Nanobody variants against a DUF7716 domain

A tryptophan on a loop was the most distinctive residue of this site on the target, a DUF7716 domain-containing protein from Burkholderiales. Beside it ran a helix bearing aromatic and acidic side chains. All structures and binding outcomes here were predicted by computer, and none was measured in an experiment.

Target sequence: MKTYRSVQDLLDELDSLDWDSALFVDHRAWMADPWHAEILLLEGDDELEDVAPGTHLPKIAKSRNMRQLFDMQTFRGIVEFERRRNSTASLADIVFAVNYYREMDDFYDPQD

Starting nanobody: QVQLQESGGGLVQAGDSLRLSCTTSGSEYLPSVVGWFRQAPGEEREFGASILLFGVTKYADSVKGRFTISRDNAKNTVYLQMNSLKAEDTAVYYCAANYGIRLTNPEDAAYWGQGTQVTVSS

In silico complex, binder last:
């Protein structure tokens, strides 16, 4: 289990993170200030499968009022797609692409 | 601590046009969605229009074709151009924002401005 104090800190380590992990946030905190919202990384079956009764939500995420943002495979895919289409993608561009995918279930492409 | 400041409200005649502005400050990053809600006396705040950081817009049915939302990111400002104003458009207009991509209910807003009064007389 890891916690990040910002999305930038997460992105700085992204390439070294466990492929079988998932990211959790407080949804309201993320929408208000993704730059400083706490991000919870849960890794492996022990953390991800220890769920609250009647849910698929890990107990530690529920206790922190957090919900899953993405699994690591999807999150990396979104970041990589944005960086390939925009070689100068800012932190704001990446966060927008993440939130776009979350709402639209598709990669952000401004040519659309 | 994002801060939103509305301007451009006033008293106009039915059929007139008016342009509202909403300027963002207090953050290094512009909100990804900014929008306008309005509140008539004795009513709840209702969605008017929203715009994403890169230009995608949404409108309430009551204002489609009359209102246009736009943004100038270099000026940290979002505009609401209101044409063909009606007495029913009389309300306090509030700017709202978040860092998501949806802003159609008051509960979606992370930040609010203080509001600007628009009064349309007939």
């Amino acid at each position: 289990m890891k916690t990040y104090r910002s999305v930038q800190d997460l992105l700085d380590e992204l390439d070294s993170l466990d492929w079988d992990s998932a990211l959790f946030v407080d949804h309201r905190a993320w929408m208000a200030d993704p730059w400083h919202a706490e991000i919870l990384l849960l890794e492996g079956d022990d953390e991800l499968e220890d769920v609250a009764p009647g849910t698929h939500l890990p107990k530690i995420a529920k206790s922190r009022n957090m919900r899953q943002l993405f699994d690591m495979q999807t999150f990396r895919g979104i970041v990589e797609f944005e960086r390939r289409r925009n070689s100068t993608a800012s932190l704001a561009d990446i966060v927008f692409a993440v939130n776009y995918y979350r709402e639209m279930d598709d990669f952000y492409d401004p040519q659309d | 601590q994002v801060q939103l400041q509305e301007s451009g409200g006033g008293l106009v005649q039915a059929g007139d046009s008016l342009r509202l502005s909403c300027t963002t400050s207090g953050s290094e990053y512009l909100p990804s969605v900014v929008g306008w809600f309005r509140q008539a006396p004795g009513e709840e705040r209702e969605f008017g229009a929203s715009i994403l950081l890169f230009g995608v817009t949404k409108y309430a049915d009551s204002v489609k074709g009359r209102f246009t939302i736009s943004r100038d990111n270099a000026k940290n400002t979002v505009y609401l151009q209101m044409n063909s104003l009606k007495a029913e458009d009389t309300a306090v207009y509030y700017c709202a924002a978040n860092y998501g991509i949806r802003l159609t209910n008051p509960e979606d807003a992370a930040y609010w401005g203080q509001g600007t009064q628009v009064t349309v007389s007939s």

In the starting model, binder Tyr99 in CDR3 lay against target Ala32, Pro34 and Trp35, its backbone hydrogen-bonded to target Met31 and Asn99. Binder Ala110 and Tyr111 also met target Ala32, while Tyr29 in CDR1 spanned target Trp35 and Ala92. Binder Ser32, Leu52, Phe54 and Ile101 gathered around Phe96 on the target helix. This was the first working design, and each variant was built on and compared with the working design of the moment. All changes were in the binder.

The first variant was p.Leu53Glu/p.Ile101Val. Leu53 in CDR2 had no lasting contact, whereas Ile101 in CDR3 covered target Phe96, Asn99, Tyr100, Glu103 and Met104. Computed binding went down. Valine lost Asn99 and Met104, although the CDR3 backbone gained hydrogen bonds to target Glu103. Either the reduced packing or the new negative charge could have been responsible.

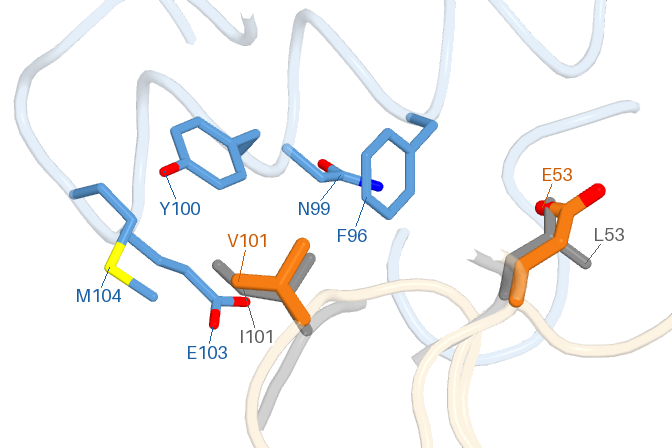
The p.Leu53Glu/p.Ile101Val changes with target Phe96, Asn99, Tyr100, Glu103 and Met104, old side chains in gray, new ones in orange and target residues in blue. Each close-up shows one of several predicted models, with close polar atoms joined by dashes; a bond that most other predictions lack is treated as absent in the text.

In p.Leu52Asn/p.Ile101Gln, amides replaced two hydrophobic side chains that had rested on target Phe96. The pair was predicted to destabilize the complex. Asn52 only grazed target Glu103, and Gln101 lay along target Arg102 and Glu103, hydrogen-bonding to the Arg102 backbone and to target Asp106. These polar contacts apparently did not repay the lost cover on the aromatic ring.

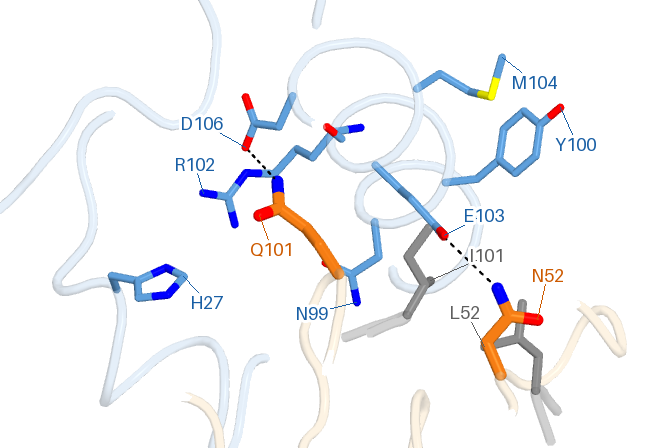
The p.Leu52Asn/p.Ile101Gln changes, with target residues including Arg102, Glu103 and Asp106.

Next came p.Phe54Leu/p.Gly100Asn. Phe54 in CDR2 had contacted target Phe96 and Tyr108, and Gly100 had just brushed target Met31 and Asn99. Computed binding stayed about level, and the working design was retained. Leucine kept only Tyr108, while asparagine reached Met31 and hydrogen-bonded to target Glu103, so a loss and a gain may have cancelled.

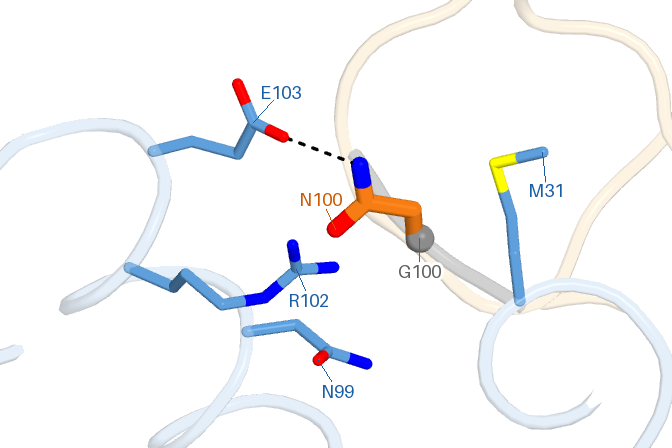
The p.Gly100Asn change beside target Met31, Asn99, Arg102 and Glu103.

The p.Phe54Arg/p.Asn98Trp variant removed the same ring from target Phe96 and Tyr108 and enlarged a residue at the fringe of target Met31. It was predicted to diminish binding. Trp98 settled on Met31, and Arg54 kept both aromatic neighbours and formed a salt bridge with target Asp93. However, it also approached target Arg85, and that repulsion or the bulk of the tryptophan may have outweighed the gains.

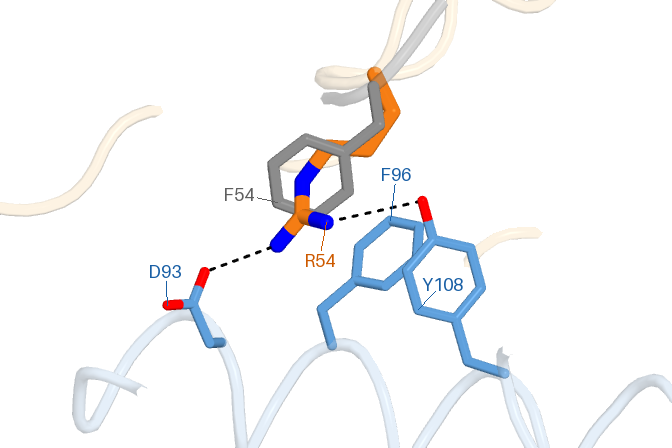
The p.Phe54Arg change with target Asp93, Phe96 and Tyr108.

With p.Tyr29Ser/p.Leu52Phe, the changes fell on the tyrosine spanning target Trp35 and Ala92 and the leucine on target Phe96. Computed binding went down sharply. Serine held only Trp35, and Phe52 left Phe96 for a glancing contact with target Glu103. Probably the first side chain was too short and the second too large, though their shares could not be separated.

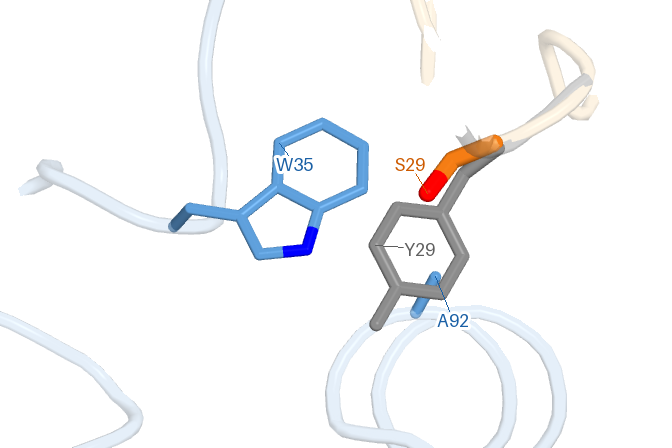
The p.Tyr29Ser change near target Trp35 and Ala92, with the old binder laid onto the new pose.

The p.Tyr29Ile/p.Leu52Ile variant put isoleucine at those same two contacts, and was predicted to destabilize the complex. Ile29 touched target Trp35 but missed Ala92, and Ile52 scarcely reached target Phe96. Hydrophobic character alone seemed insufficient without the reach and shape of the original residues.

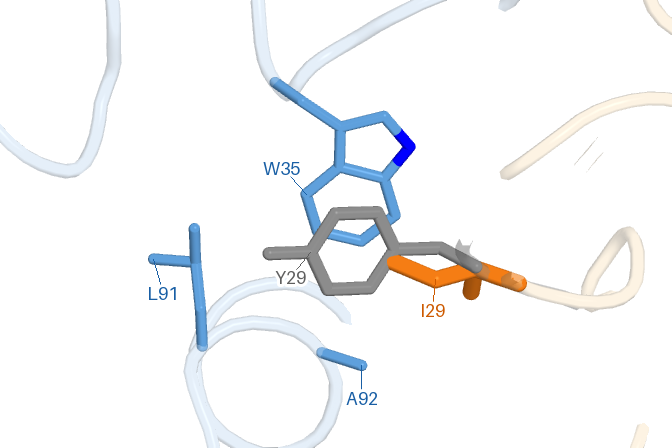
The p.Tyr29Ile change with target Trp35, Leu91 and Ala92.

In p.Gly100Ala/p.Tyr111Arg, the glycine near target Met31 gained a methyl group, and arginine replaced a tyrosine that lay on target Ala32 and hydrogen-bonded to its backbone. Computed binding went down. Ala100 packed against Met31, but Arg111 lost the hydrogen bond and nearly all contact with Ala32. That loss may have contributed, as may the restriction of a flexible glycine backbone.

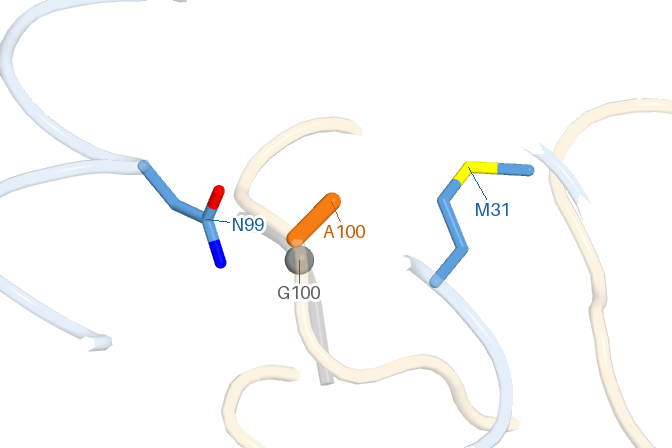
The p.Gly100Ala change beside target Met31 and Asn99.

The p.Tyr99Trp/p.Glu107Gln variant enlarged the ring on the target's Trp35 loop and neutralized a glutamate that skimmed target Arg28. This was predicted to diminish binding greatly. Trp99 still lay on the loop and hydrogen-bonded to the target Ala32 backbone, but the main-chain pairing with target Met31 was gone, as was the packing of binder Tyr111 on Ala32. Gln107 had no stable partner. The indole was probably too large to let the backbone sit as before.

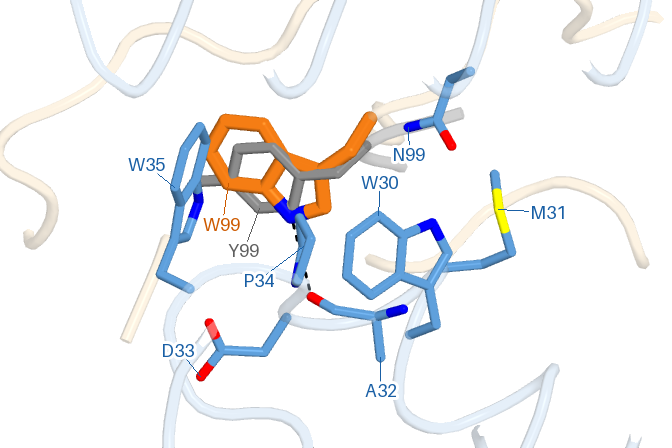
The p.Tyr99Trp change with target Trp30 through Trp35 and Asn99.

Then p.Phe54Lys/p.Tyr111Val replaced the ring on target Phe96 and Tyr108 and the tyrosine bonded to target Ala32. Computed binding went up, and this became the working design. Lys54 lay against Phe96 and formed a salt bridge with target Asp93, without the close approach to Arg85 seen for arginine. Val111 hardly met Ala32, while the CDR3 backbone gained hydrogen bonds to target Glu103. The salt bridge was a plausible benefit, but this variant did not isolate it.

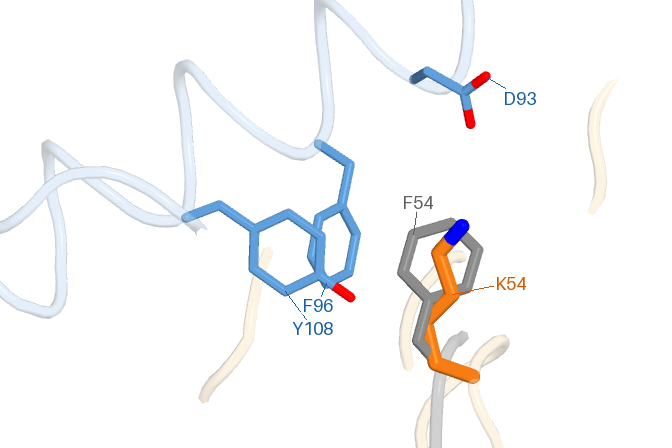
The p.Phe54Lys change with target Asp93, Phe96 and Tyr108.

On that background, p.Ile101Val/p.Val111Tyr shortened the isoleucine on target Phe96, Tyr100 and Glu103 and returned tyrosine to where valine had grazed target Ala32. The pair was predicted to stabilize the complex and was carried forward. Tyr111 recovered its packing and hydrogen bond, Val101 added target Asn99, and binder Arg102 formed a salt bridge with target Glu103. Valine had earlier been part of a losing pair, so its own contribution remained uncertain.

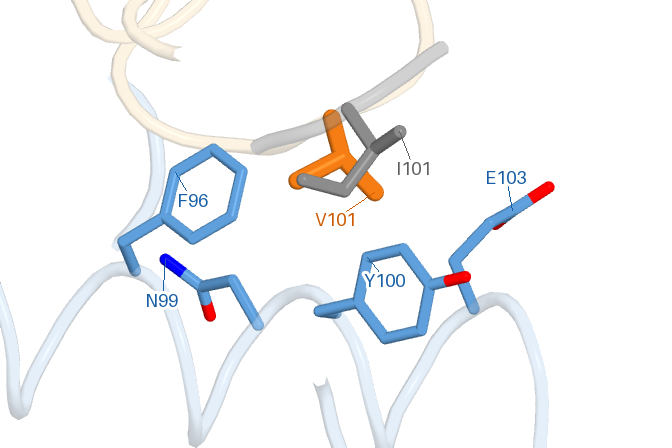
The p.Ile101Val change among target Phe96, Asn99, Tyr100 and Glu103.

In p.Lys54Phe/p.Thr104Ser, the lysine paired with target Asp93 reverted to phenylalanine, and a threonine with no persistent contact became serine. Computed binding went down. Phe54 touched target Phe96 and Tyr108, as lysine did in the working design, but could not make the salt bridge. Since Ser104 also stayed off the target, the missing charge pair was the likelier cause.

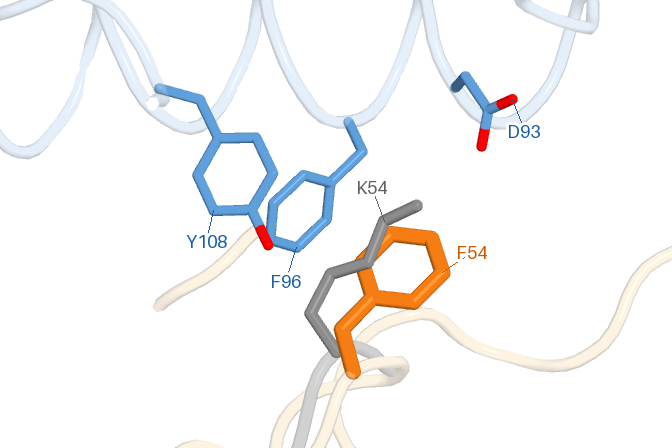
The p.Lys54Phe change beside target Asp93, Phe96 and Tyr108.

The p.Tyr29Leu/p.Tyr99Glu variant exchanged both tyrosines that contacted target Trp35. It was predicted to destabilize the complex severely. The binder could not be placed reliably, so no new contacts could be read. Removing both rings and offering a carboxylate to a largely nonpolar patch was a reasonable, unconfirmed explanation.

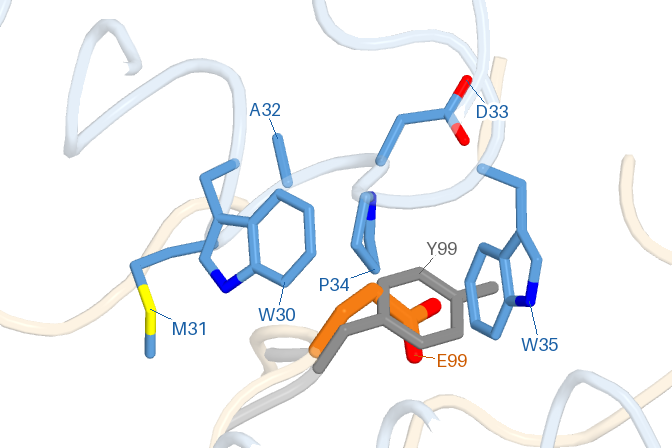
The p.Tyr99Glu change with target Trp30 through Trp35.

The p.Ser32Asn/p.Leu52Pro changes involved two neighbours of target Phe96, the serine now touching it lightly and the leucine more fully. They were predicted to diminish binding. Asn32 reached the ring, but Pro52 lost contact, and binder Arg102 gave up its salt bridge with target Glu103. Binder Lys54 also came near target Arg85, suggesting that proline had reshaped CDR2.

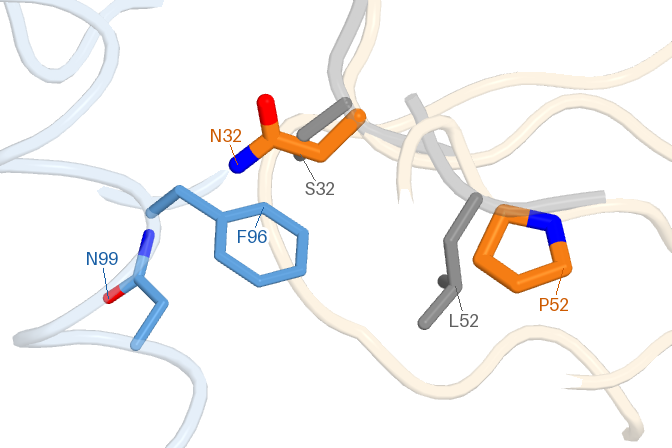
The p.Ser32Asn/p.Leu52Pro changes near target Phe96 and Asn99.

With p.Ser32Phe/p.Tyr99Phe, the serine at the edge of target Phe96 became aromatic, and the tyrosine on the Trp35 loop lost its hydroxyl. This was predicted to boost binding, and both changes entered the working design. Phe32 contacted target Trp35, Ala92, Val95 and Phe96, while binder Leu52 came away from Phe96. Phe99 kept both backbone hydrogen bonds and most of the loop packing. Filling the hydrophobic space between loop and helix probably helped, although neither change was tested alone.

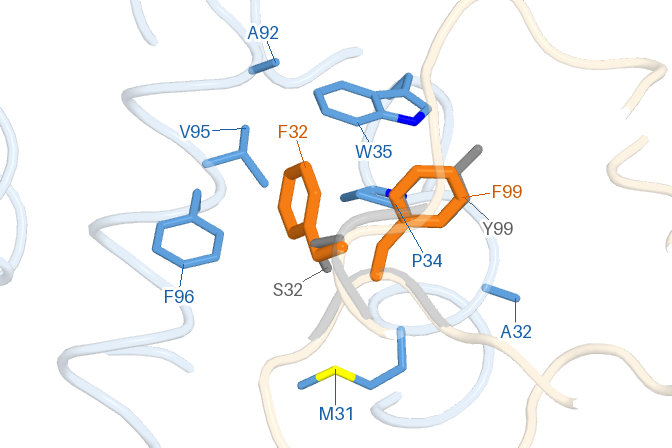
The p.Ser32Phe/p.Tyr99Phe changes with target Met31, Ala32, Pro34, Trp35, Ala92, Val95 and Phe96.

The p.Leu52Tyr/p.Lys54Phe variant altered a leucine now clear of the target and the lysine bridging to target Asp93. Computed binding went down steeply. Tyr52 found no partner, Phe54 kept the aromatic contacts without the salt bridge, and binder Val101 slipped off target Phe96. The earlier lysine reversion had cost less, hinting that the tyrosine added a penalty.

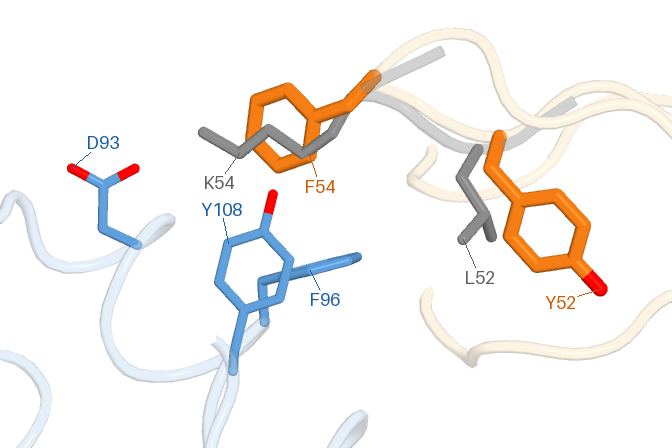
The p.Leu52Tyr/p.Lys54Phe changes with target Asp93, Phe96 and Tyr108.

In p.Leu52Tyr/p.Thr104Ser, the lysine stayed, and neither replaced residue had a regular target contact. The variant was predicted to destabilize the complex greatly. Neither new residue engaged the target, so the contacts offered no explanation. Still, every aromatic tried at binder position 52 had accompanied a large loss, perhaps through crowding within the nanobody.

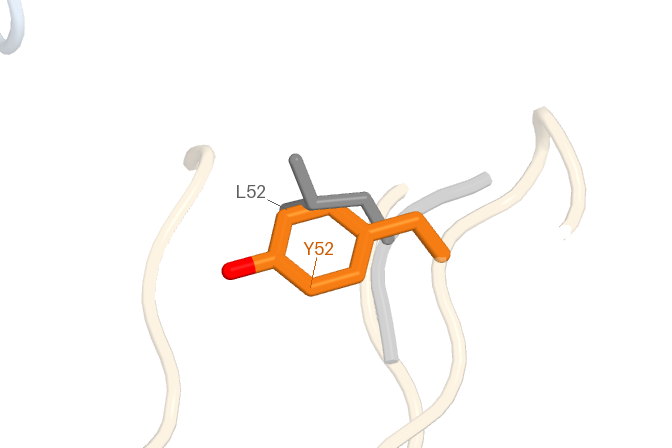
The p.Leu52Tyr change, with no target residue near enough to be drawn.

The p.Phe32Leu/p.Tyr111Leu variant put leucines in place of the ring between target Trp35 and Phe96 and the tyrosine on target Ala32. Computed binding went far down. Leu32 kept target Val95 and Phe96 but lost Trp35 and Ala92, and Leu111 touched Ala32 without a hydrogen bond. The salt bridge from binder Arg102 also disappeared. Leucine seemed too small to link loop and helix, though both changes may have mattered.

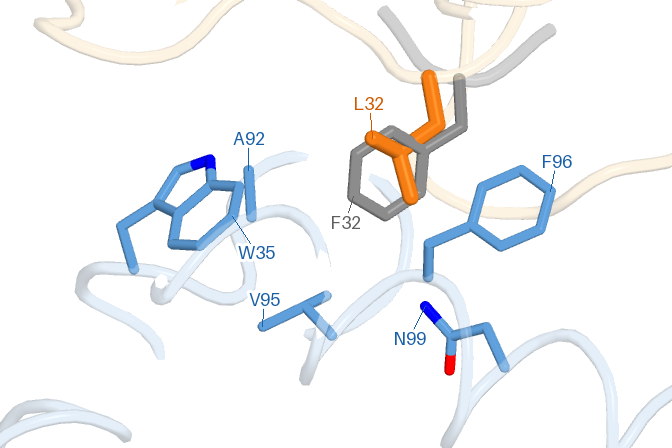
The p.Phe32Leu change among target Trp35, Ala92, Val95, Phe96 and Asn99.

In p.Tyr29Asn/p.Val101Leu, the tyrosine on target Trp35 and Ala92 shrank, and the valine on the target helix grew. The combination was predicted to diminish binding. Leu101 kept all of valine's partners, but Asn29 held only Trp35. Binder Phe32 also lost Ala92, and binder Lys54 its salt bridge, suggesting a looser fit around target Ala92 and Asp93.

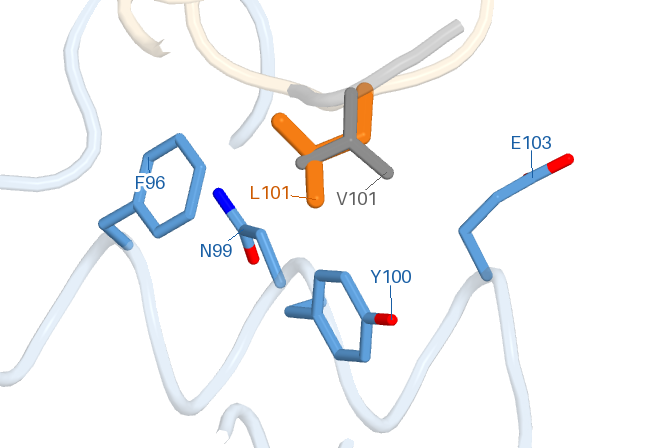
The p.Val101Leu change with target Phe96, Asn99, Tyr100 and Glu103.

The p.Lys54Leu/p.Phe99Trp variant replaced the lysine on target Asp93, Phe96 and Tyr108 and the phenylalanine on the Trp35 loop. Computed binding went down by a wide margin. Leu54 retained only Tyr108, Trp99 again lacked the backbone pairing with target Met31, and the salt bridges to target Asp93 and Glu103 were both lost. Separate parts of the interface had probably weakened together.

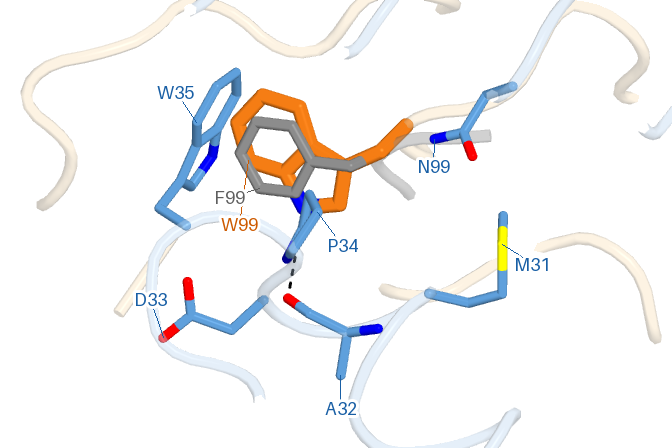
The p.Phe99Trp change with target Met31 through Trp35 and Asn99.

The best design overall therefore carried p.Ser32Phe/p.Phe54Lys/p.Tyr99Phe/p.Ile101Val. Its computed binding was far above that of the starting nanobody, and its interface was modelled with confidence.

Final nanobody: QVQLQESGGGLVQAGDSLRLSCTTSGSEYLPFVVGWFRQAPGEEREFGASILLKGVTKYADSVKGRFTISRDNAKNTVYLQMNSLKAEDTAVYYCAANFGVRLTNPEDAAYWGQGTQVTVSS

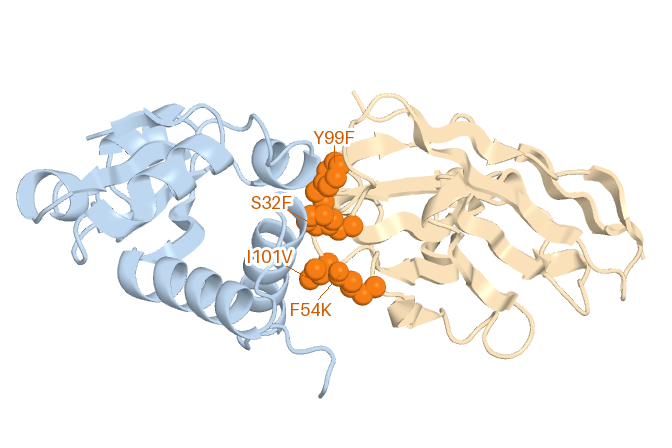
The whole final complex, with the target in pale blue, the binder in pale orange and the side chains that differ from the start as orange spheres.

Taken together, the predictions favored aromatic rings around the target's Trp35 loop. Binder Tyr29 and Phe32 linked that tryptophan to the helix, a single ring at binder position 99 covered the loop while preserving the backbone pairing with target Met31, and binder Tyr111, beside Ala110, held target Ala32. Along the helix they favored a compact aliphatic residue at binder position 101 and positive charges facing the acids, with binder Lys54 at target Asp93 and binder Arg102, which was never varied, at target Glu103.

Because the changes came in pairs, the warnings were firmest where they recurred. The predictions disfavored tryptophan at binder position 99, smaller nonaromatic residues at 29, loss of the lysine at 54, and any of the tested replacements for Leu52, especially aromatic ones, even when that leucine made no direct contact with the target.